User: The target is a response regulatory domain-containing protein from Allomuricauda, and the binder is a 90-residue minibinder. I want to learn what makes a design better here, starting from these two chains.
Target sequence: MEPKRVLILEDEPLTCLALKMAFDEIDQNDNGLGFNVEICHTYIDALNTIEAGNKVNLAILDFRLTSESESTGLDFARHLKVAVRHAKIIFLTSIGDKYLHYTIFREINPEGFIIKSELGFPEIVESICKVMAGDTYYSRSVQDFLRKEMAVPKEIEDIDRRLLFLLSRGAGTRELSEELKMSTSGIEWRKRRLARLFGLDGGQTHPLIETARNKGLL
Starting binder sequence: MKEELRKLYKVIKKLLKLMKDSDKDEESSKHYSKYFKELIKIFFRKYKKAKNEKERLKVLKRYRKRFDDVYDLFKKEEEEEEEEAEEEKK

Folding the sequences together gives this model.
């Protein structure tokens, strides 16, 4: 049997070691299945690995690599969806930002999504096994996010989510206008609209952010 | 076999002491400690379930290497955190 090809995009050494051990653990079974695991610490190394048409059965991606990198695991996943359509994707990350969770599910719809702090070694092994068997695996907080997402009003648009994210990061009106390609009056209109959807009396930033967090949008 | 058990015991004891004495940040320490504790539990389960001394020796050598690898990474991260703290004081 030809081994399953695994590409890991991760630069944290403990996580890389845990993943190596997880694949070694799975390889001990008698069914003879094996994994060819390649670990890449940078976006460029991961691209080089797949550029010549190499097959990838499973990709395990951290969303954020080094702080100096402009590229992210999301950017790599977008590339994989085009270049290696059949690859299963597991996001394994320490980042719990709800807007980023939303973006990952909307754009990639990965078979696995795991917050590192929520899983120990047995659960990492289980997640790989389930995803390779055709199931999905989402850690607890990701499951909670998905459940709350089902209750988000349809009137909340993608641009509203990005507006809320930028506000929560301290963006001023000028930065919002540039990032959203929207006039200041358009931004204020959206803030007031969100306030109405949230049942608030005005479009002030702090109440919007608080309510968005309570509703699972942040 | 007796020598390999001694080596494993030393590694586990050394690692437990290092984690007890650590000043690692809460998130890193929590993730690391959870991983190590689970690995210990799996080792003991597999060691007890091994059918013969040959299989017990395989489990023992495998997990000694795994614990050594965890120890080396934990110690390397300790050294990196100390360097970052010193740079911030400047």
């Amino acid at each position: 049997m030809e081994p399953k090809r695994v590409l890991i995009l991760e630069d944290e050494p403990l996580t890389c070691l845990a993943l190596k051990m997880a694949f070694d653990e799975i390889d001990q079974n008698d069914n003879g299945l094996g994994f060819n695991v390649e670990i890449c610490h940078t976006y460029i190394d991961a691209l080089n690995t797949i550029e010549a048409g190499n097959k990838v059965n499973l990709a395990i991606l951290d969303f954020r690599l080094t702080s100096e990198s402009e590229s992210t695991g999301l950017d790599f996943a977008r590339h994989l969806k085009v270049a290696v359509r059949h690859a299963k994707i597991i996001f394994l990350t320490s980042i719990g930002d709800k807007y980023l969770h939303y973006t990952i599910f909307r754009e990639i719809n990965p078979e696995g999504f795991i917050i590192k702090s929520e899983l120990g070694f047995p659960e990492i092994v289980e997640s790989i096994c389930k995803v390779m068997a055709g199931d999905t695996y989402y850690s607890r907080s990701v499951q909670d996010f998905l459940r709350k997402e089902m209750a988000v009003p349809k009137e909340i648009e993608d641009i509203d989510r990005r507006l809320l994210f930028l506000l929560s990061r301290g963006a001023g009106t000028r930065e919002l206008s540039e990032e959203l390609k929207m006039s200041t009056s358009g931004i204020e209109w959206r803030k007031r609209r969100l306030a109405r959807l949230f049942g608030l009396d005005g479009g002030q930033t702090h109440p919007l952010i608080e309510t968005a967090r309570n509703k699972g949008l942040l | 076999m007796k020598e390999e058990l001694r080596k494993l015991y030393k590694v586990i004891k050394k690692l437990l002491k290092l984690m007890k004495d650590s000043d690692k940040d809460e998130e890193s320490s929590k993730h690391y400690s959870k991983y190590f504790k689970e690995l210990i539990k799996i080792f003991f389960r597999k060691y007890k379930k091994a059918k013969n001394e040959k299989e017990r020796l395989k489990v023992l050598k495998r997990y000694r290497k795994r614990f050594d690898d965890v120890y080396d990474l934990f110690k390397k991260e300790e050294e990196e955190e100390e360097e970052e703290a010193e740079e911030e004081k400047k």
How does the starting design sit on the target?

Model: It lays two helices, its second and third, against a target surface made of helical residues from Pro13 to Gln28, plus a second stretch from Lys116 to Val125. Everything here, poses and verdicts alike, is computed; nothing has been measured in a lab.

On the binder's helix 2, His31, Tyr32 and Tyr35 pack on the target's Leu14, and Tyr35 also reaches Ala18, Met21 and Phe121. Ile42 packs on the target's Phe121 and Pro122, and Lys46 forms a salt bridge with its Glu25. On helix 3, Arg62 and Arg66 pair with the target's acidic residues Asp24 and Glu25, while Asp69 and Leu73 lie near its Leu17. So the site has a greasy stretch, an acidic patch and a second greasy area around Phe121.

User: Take a candidate with two substitutions, Lys46→Asp on helix 2 and Arg66→Lys on helix 3. How do they alter the interaction between binder and target?

Model: The interaction is predicted to be diminished, so the starting design remains the parent. In the parent, Lys46 pairs with the target's Glu25, while Arg66 pairs with Asp24 and Glu25 and packs on Met21. The candidate has no reliable modelled placement, so its new contacts can't be read. Asp46 has the wrong charge to pair with Glu25, whereas Lys66 keeps its positive charge. Weaker charge pairing is a reasonable inference, but the two changes can't be separated.

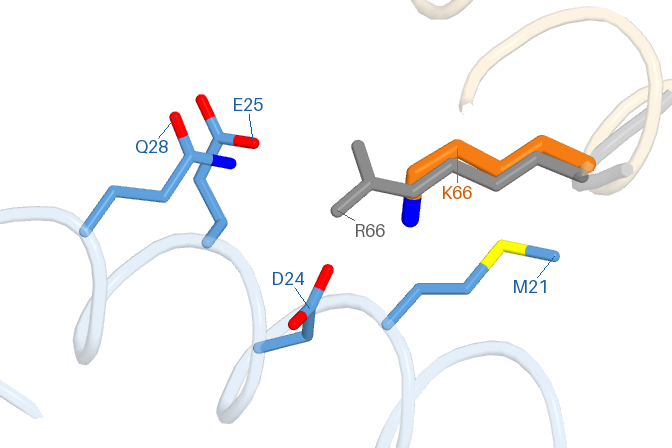
Binder Arg66→Lys, with the old side chain in gray, the new one in orange and target residues Met21, Asp24, Glu25 and Gln28 in blue; the variant is laid onto the earlier design's pose. Only one of the repeated predictions is pictured each time, with dashes for its possible hydrogen bonds; the text goes by what most predictions agree on, which may be fewer bonds.

User: Next is a single substitution on helix 2, Glu38→Ser. Does it favour or disfavour binding to the target?

Model: It is predicted to favour binding, and this candidate becomes the parent. Glu38 only grazes the target's Phe121. Ser38 hydrogen-bonds to the backbone of that same residue, which suggests that a small, uncharged polar side chain suits this spot better than a long charged one. Nearby, Tyr32 gains a hydrogen bond to the target's Glu12, and Tyr35 trades its packing on Leu14 for packing on Ile124.

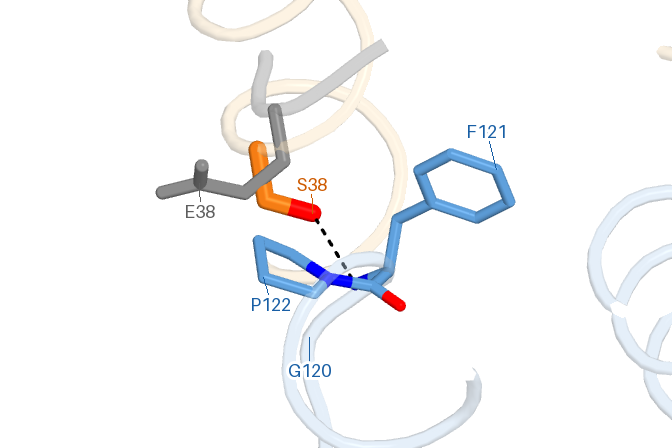
Binder Glu38→Ser beside target residues Gly120, Phe121 and Pro122.

User: Now Tyr63→Met, on helix 3. Does this candidate outperform the parent at binding?

Model: No, it is predicted to underperform by a wide margin, and the parent stays. Tyr63 makes only slight contact with the target's Glu25 and Phe121, and the model finds no dependable position for the Met63 version. Methionine is greasy and flexible but has neither an aromatic ring nor a hydroxyl, so losing those may matter. Such light contacts don't really account for so large a drop.

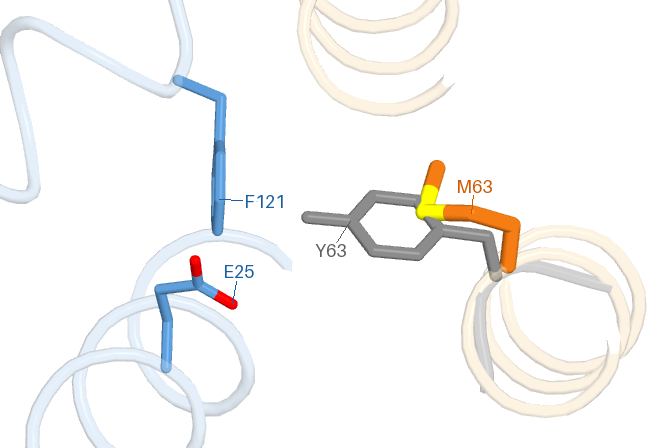
Binder Tyr63→Met near target residues Glu25 and Phe121.

User: What about Leu39→Ala, on helix 2? Does it compromise binding relative to the parent?

Model: Yes, the prediction is that it compromises binding severely, so the parent is unchanged. Leu39 packs on the target's Phe121. Alanine is also nonpolar but much smaller, so the likely cost is lost greasy contact with that ring. Again the candidate has no trustworthy pose, so what Ala39 would touch is unknown.

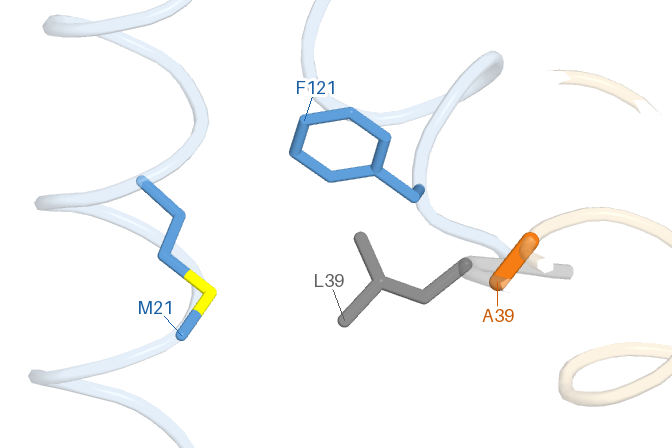
Binder Leu39→Ala near target residues Met21 and Phe121, with the variant laid onto the earlier design's pose.

User: Consider three substitutions together: His31→Gln and Lys34→Thr on helix 2, and Asp69→Val on helix 3. Would this candidate bind the target better or worse than the parent?

Model: Much worse than the parent, by prediction, and it is not carried forward. In the parent, His31 hydrogen-bonds to the backbone of the target's Lys116 and packs on that residue. Lys34 does the same with Glu118, and Asp69 packs on Leu17. The triple variant can't be placed with any certainty. Threonine is shorter than lysine, so lost reach at position 34 may contribute, but nothing here shows which of the three does the damage.

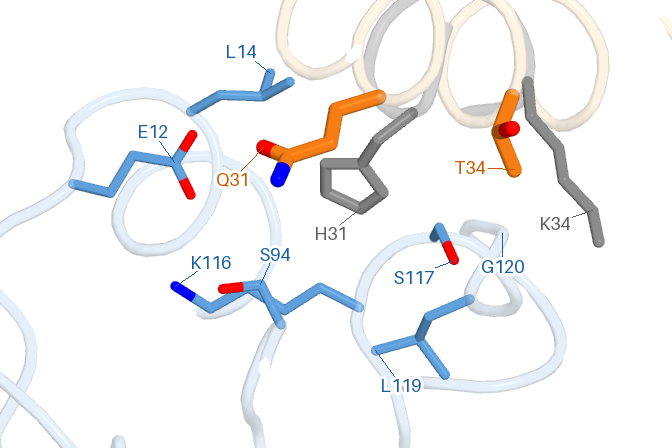
Binder His31→Gln and Lys34→Thr near target residues Glu12, Leu14, Ser94, Lys116, Ser117, Leu119 and Gly120.

User: Suppose Ser38→Ile on helix 2 and Arg62→Pro on helix 3 go into the binder. Would the complex with the target be more or less stable?

Model: Far less stable, according to the prediction, and the parent holds. Ser38 gives up its hydrogen bond to the backbone of the target's Phe121, which an isoleucine side chain cannot make. Arg62 hydrogen-bonds to and packs on the target's Gln28, and proline there is likely to disturb the helix as well as remove the charge. No convincing pose emerges, and the pair leaves the blame unassigned.

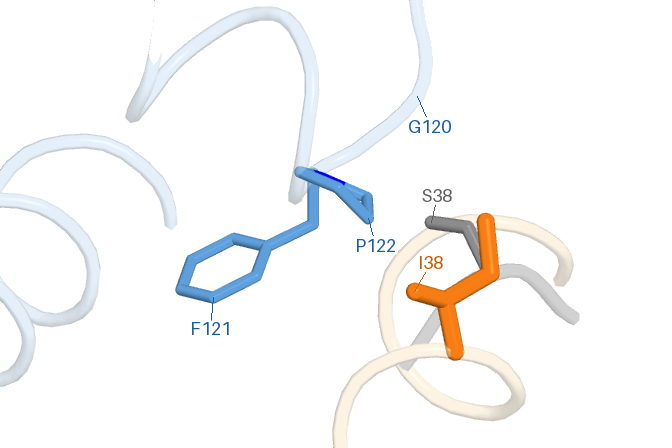
Binder Ser38→Ile near target residues Gly120, Phe121 and Pro122.

User: Glu27→Lys reverses a charge near the start of the binder's helix 2. How does that substitution alter the interaction?

Model: It is predicted to leave the interaction essentially unaltered, so the parent stays as it is. Neither Glu27 nor Lys27 keeps a lasting contact with the target. Even a full charge reversal seems to count for little when the side chain sits away from the interface.

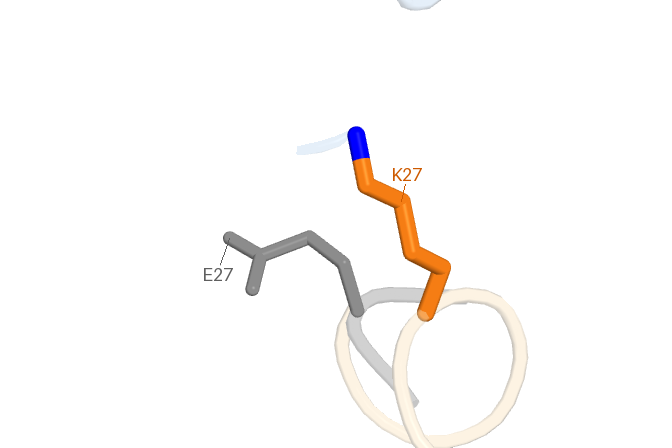
Binder Glu27→Lys, with no target residue close enough to be drawn.

User: Now two tyrosines at once: Ile42→Tyr on helix 2 and Arg66→Tyr on helix 3. Do they favour or disfavour binding?

Model: Together they are predicted to favour binding strongly, and this candidate becomes the parent. Ile42 packs on the target's Phe121 and Pro122; Tyr42 keeps both and adds Glu25. Arg66 has salt bridges with Asp24 and Glu25 and packs on Met21. Tyr66 gives up the salt bridges but still packs on Met21, and it packs on and hydrogen-bonds to Asp24.

Tyrosine can offer a greasy ring and a polar hydroxyl at once, which plausibly suits a place where nonpolar and acidic residues meet. Other contacts shift too: Lys34 now bonds to the backbone of the target's Ser117, while Tyr32 loses its bond to Glu12. The gain belongs to the pair, not to either tyrosine alone.

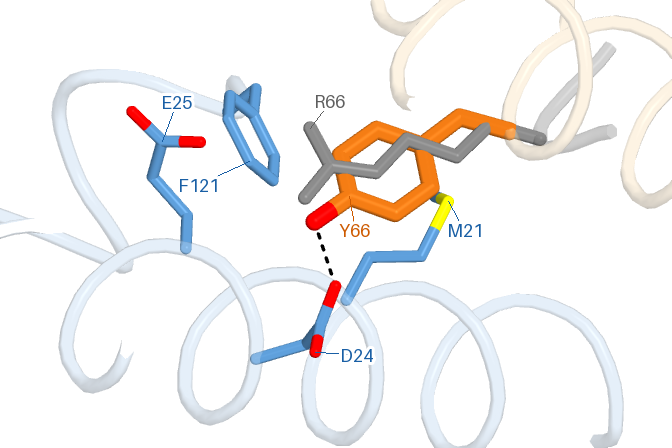
Binder Arg66→Tyr near target residues Met21, Asp24, Glu25 and Phe121.

User: On that parent, try three helix 3 substitutions: Tyr63→His, Tyr66→Leu and Val70→Ile. Does the candidate outperform it?

Model: No, it is predicted to fall far short, and the parent remains. Tyr63 hydrogen-bonds to the target's Glu25 and packs on Glu25 and Phe121, whereas His63 holds no steady contact. Leu66 still packs on Met21 but loses everything Tyr66 has with Asp24, as expected of a side chain with no polar group. Ile70 packs on Leu17 where Val70 packs on Met21. The lost tyrosine contacts are the likeliest cause, though the three changes are not tested apart.

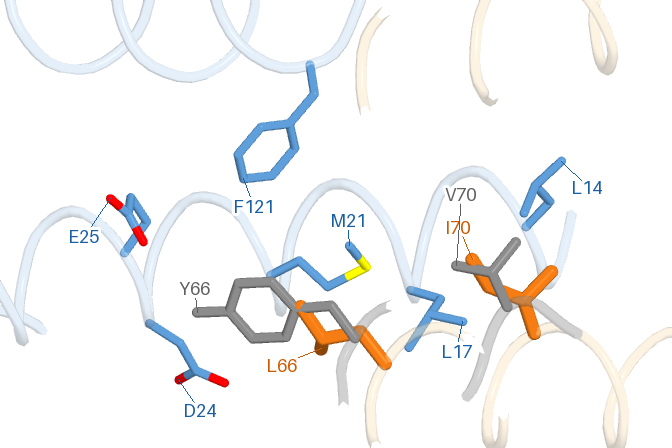
Binder Tyr66→Leu and Val70→Ile near target residues Leu14, Leu17, Met21, Asp24, Glu25 and Phe121.

User: Leu73→Gln puts a polar side chain near the end of the helix 3 contact. Does it compromise binding?

Model: No, it is predicted to match the parent, which is kept with Leu73. That is notable, because Leu73 packs on the target's Pro13, Leu14 and Leu17, while Gln73 keeps only Pro13. The contacts alone would suggest a loss, so this edge of the interface may simply carry little weight.

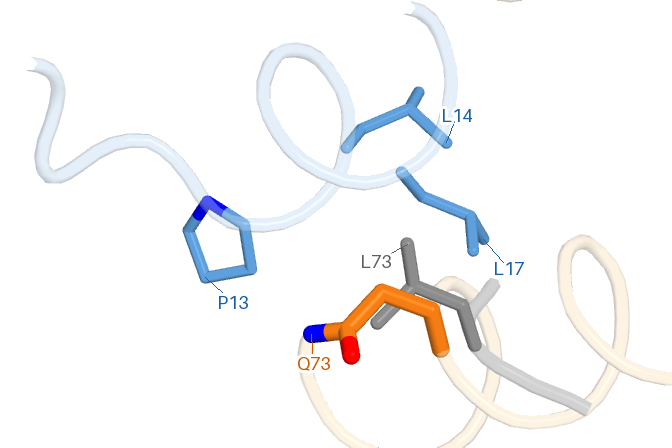
Binder Leu73→Gln near target residues Pro13, Leu14 and Leu17.

User: Next, Ser38→Val on helix 2 with Arg62→Tyr on helix 3. Better or worse than the parent?

Model: Much worse, in the model's estimate, so the parent stands. Val38 packs on the target's Met21 and Phe121 but loses the hydrogen bond to the Phe121 backbone. Tyr62 still packs on Gln28 and gains contact with Asp24, but Arg62's salt bridge with Glu25 is gone. Around them, Tyr35 and Leu39 both stop packing on Phe121. One inference is that the bulkier, nonpolar Val38 unsettles this crowded area, though Tyr62 could share the blame.

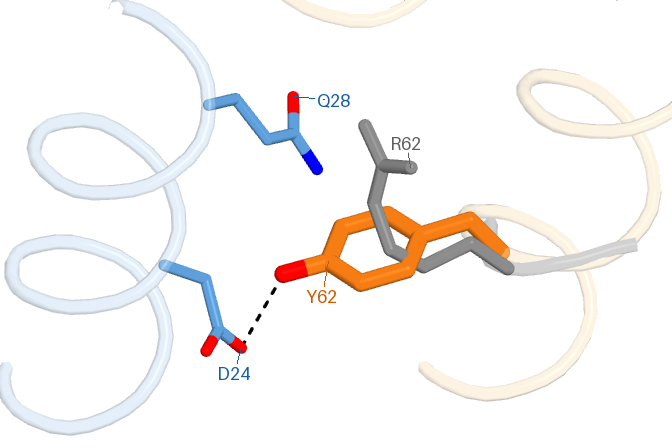
Binder Arg62→Tyr near target residues Asp24 and Gln28, with the old binder laid onto the new pose.

User: Three helix 2 substitutions now: Tyr32→Leu, Tyr35→Trp and Ser38→Ala. Is the complex more or less stable?

Model: Less stable, by prediction, and the parent is retained. Leu32 still packs on the target's Leu14, as Tyr32 does. Trp35 packs only on Ala18, where Tyr35 also covers Leu14, Met21 and Phe121. Ala38 merely brushes the loop and lacks serine's hydrogen bond to the Phe121 backbone. The larger tryptophan may fit poorly, but its share can't be separated from that of Ala38.

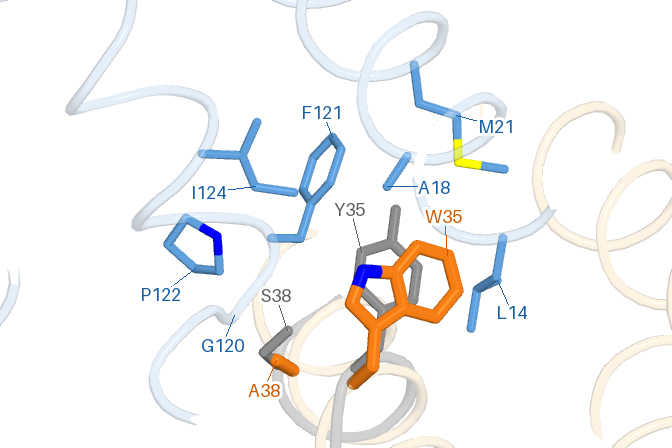
Binder Tyr35→Trp and Ser38→Ala near target residues Leu14, Ala18, Met21, Gly120, Phe121, Pro122 and Ile124.

User: Lys46→Glu on helix 2 comes with Glu77→Asp on helix 3. How do these alter the interaction?

Model: They are predicted to leave it about the same, and the parent is not replaced. Lys46 has a salt bridge with the target's Glu25 and a hydrogen bond to Asn29; Glu46 instead puts a like charge close to Glu25. Glu77 barely meets the target, and Asp77 has no lasting contact. The contacts don't fully explain the tolerance, though Tyr66 gains a hydrogen bond to Glu25 that may compensate.

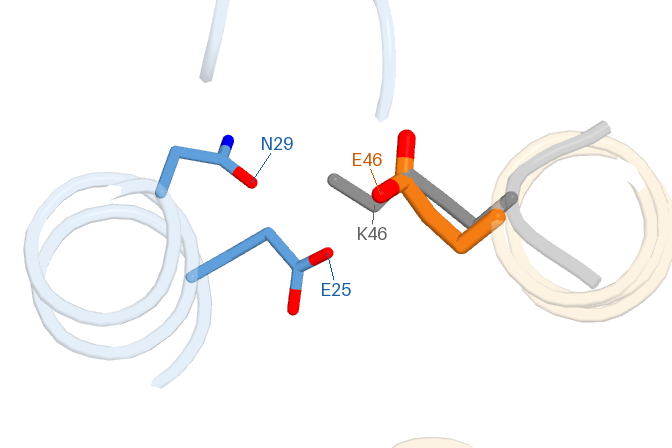
Binder Lys46→Glu near target residues Glu25 and Asn29.

User: And Lys46→Arg with Glu77→Phe? Does that favour or disfavour binding?

Model: Neither, by prediction: it comes out level with the parent, which stays. Arg46 keeps both the salt bridge with the target's Glu25 and the hydrogen bond to Asn29, as its shared positive charge would suggest. Phe77 packs on Pro13, which Glu77 only skims, yet that extra greasy contact brings no visible benefit.

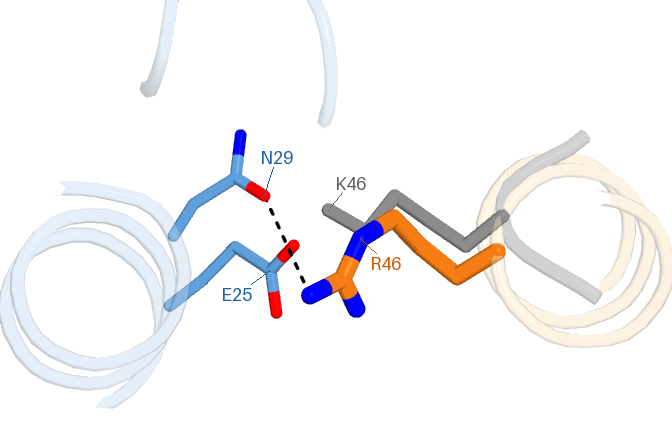
Binder Lys46→Arg near target residues Glu25 and Asn29.

User: Now Tyr35→Phe on helix 2, with Tyr66→Ile and Glu77→Lys on helix 3. Does this candidate outperform the parent?

Model: No, it is predicted to do far worse, and the parent is unchanged. Phe35 packs on the target's Ala18, Gly120, Phe121 and Ile124, but no longer on Leu14 or Met21. Ile66 keeps Met21 and loses the packing and hydrogen bond to Asp24. Lys77 has no steady contact, and Tyr63 no longer packs on Glu25 or Phe121. The loss of Tyr66's polar contact is a likely factor, but the combination doesn't prove it.

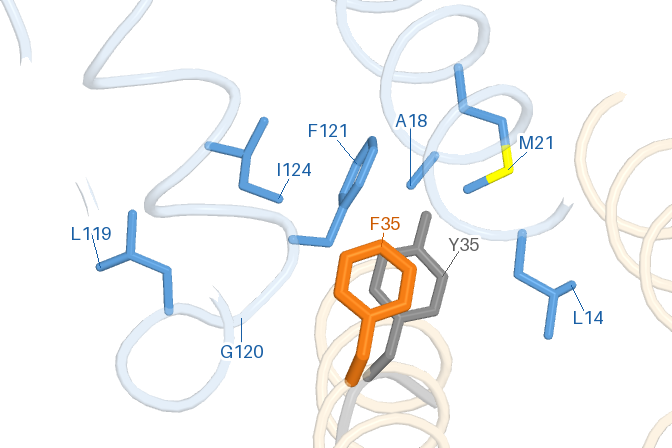
Binder Tyr35→Phe near target residues Leu14, Ala18, Met21, Leu119, Gly120, Phe121 and Ile124, in the candidate that also carries Tyr66→Ile and Glu77→Lys.

User: Tyr35→Phe also appears with Val70→Leu and Glu86→Ala, both on helix 3. Does this combination compromise binding?

Model: No, it is a predicted improvement, and it becomes the parent. Phe35 packs on the same four target residues as Tyr35: Leu14, Ala18, Met21 and Phe121. Leu70 packs on Leu17 rather than Met21, and position 86 has no lasting contact before or after. Tyr66 also gains a hydrogen bond to the backbone of Met21. Phe35 drops a hydroxyl in a largely greasy pocket, which may help, but the credit belongs to the set.

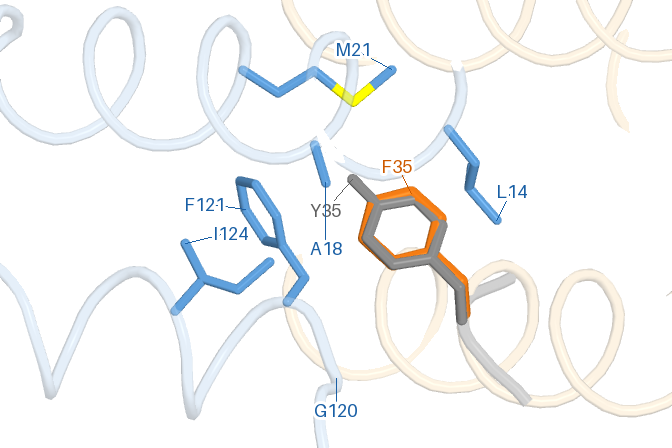
Binder Tyr35→Phe near target residues Leu14, Ala18, Met21, Gly120, Phe121 and Ile124, in the candidate that also carries Val70→Leu and Glu86→Ala.

User: Which design is the best overall, and what does it look like?

Model: It is that last candidate, predicted to bind far better than the starting design. It carries six substitutions: Tyr35→Phe, Glu38→Ser, Ile42→Tyr, Arg66→Tyr, Val70→Leu and Glu86→Ala.
Final binder sequence: MKEELRKLYKVIKKLLKLMKDSDKDEESSKHYSKFFKSLIKYFFRKYKKAKNEKERLKVLKRYRKYFDDLYDLFKKEEEEEEEEAAEEKK

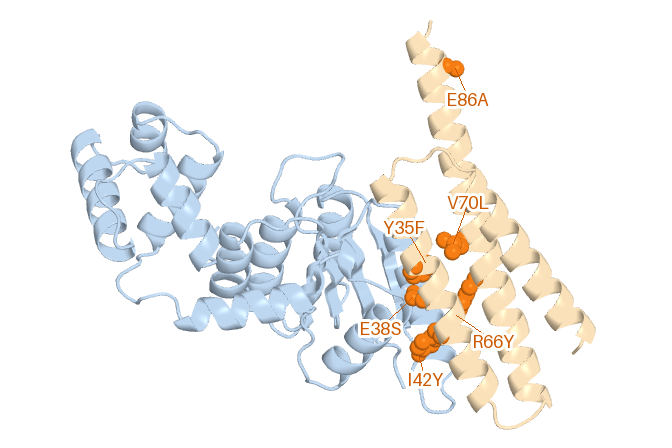
The whole final complex, with the target in pale blue, the binder in pale orange and the side chains that differ from the start as orange spheres.

User: So what does this target want from a binder?

Model: The predictions favor greasy and aromatic side chains on helix 2, facing the target's Leu14, Ala18, Met21 and Phe121. Position 35 suits Phe or Tyr, while Trp appears only in a weaker combination. Position 39 wants the bulk of Leu, since Ala alone is predicted to be very costly. Position 42 does well with Tyr, though that was seen only alongside Tyr66.

Position 38 favors a small side chain that can hydrogen-bond to the Phe121 backbone. Ser helps on its own, and Ile, Val and Ala all occur in losing combinations.

Near the acidic Asp24 and Glu25, helix 3 does best with side chains that combine a ring with a polar group. Tyr63 is worth keeping, as Met alone is predicted to be very harmful. Tyr66 is favored too, with Leu and Ile both found in losing sets. Arg62 is the safer choice at its position, although Pro and Tyr were tried there only alongside changes at Ser38.

Some places are forgiving. Position 73 accepts Gln, position 46 accepts Arg or even Glu in the later parent, and position 27 hardly matters. What to avoid is trimming the greasy core, or swapping the polar groups that meet Asp24, Glu25 and the Phe121 backbone for purely nonpolar ones. Extra contact at the edge, as with Phe77, is not predicted to make up for that.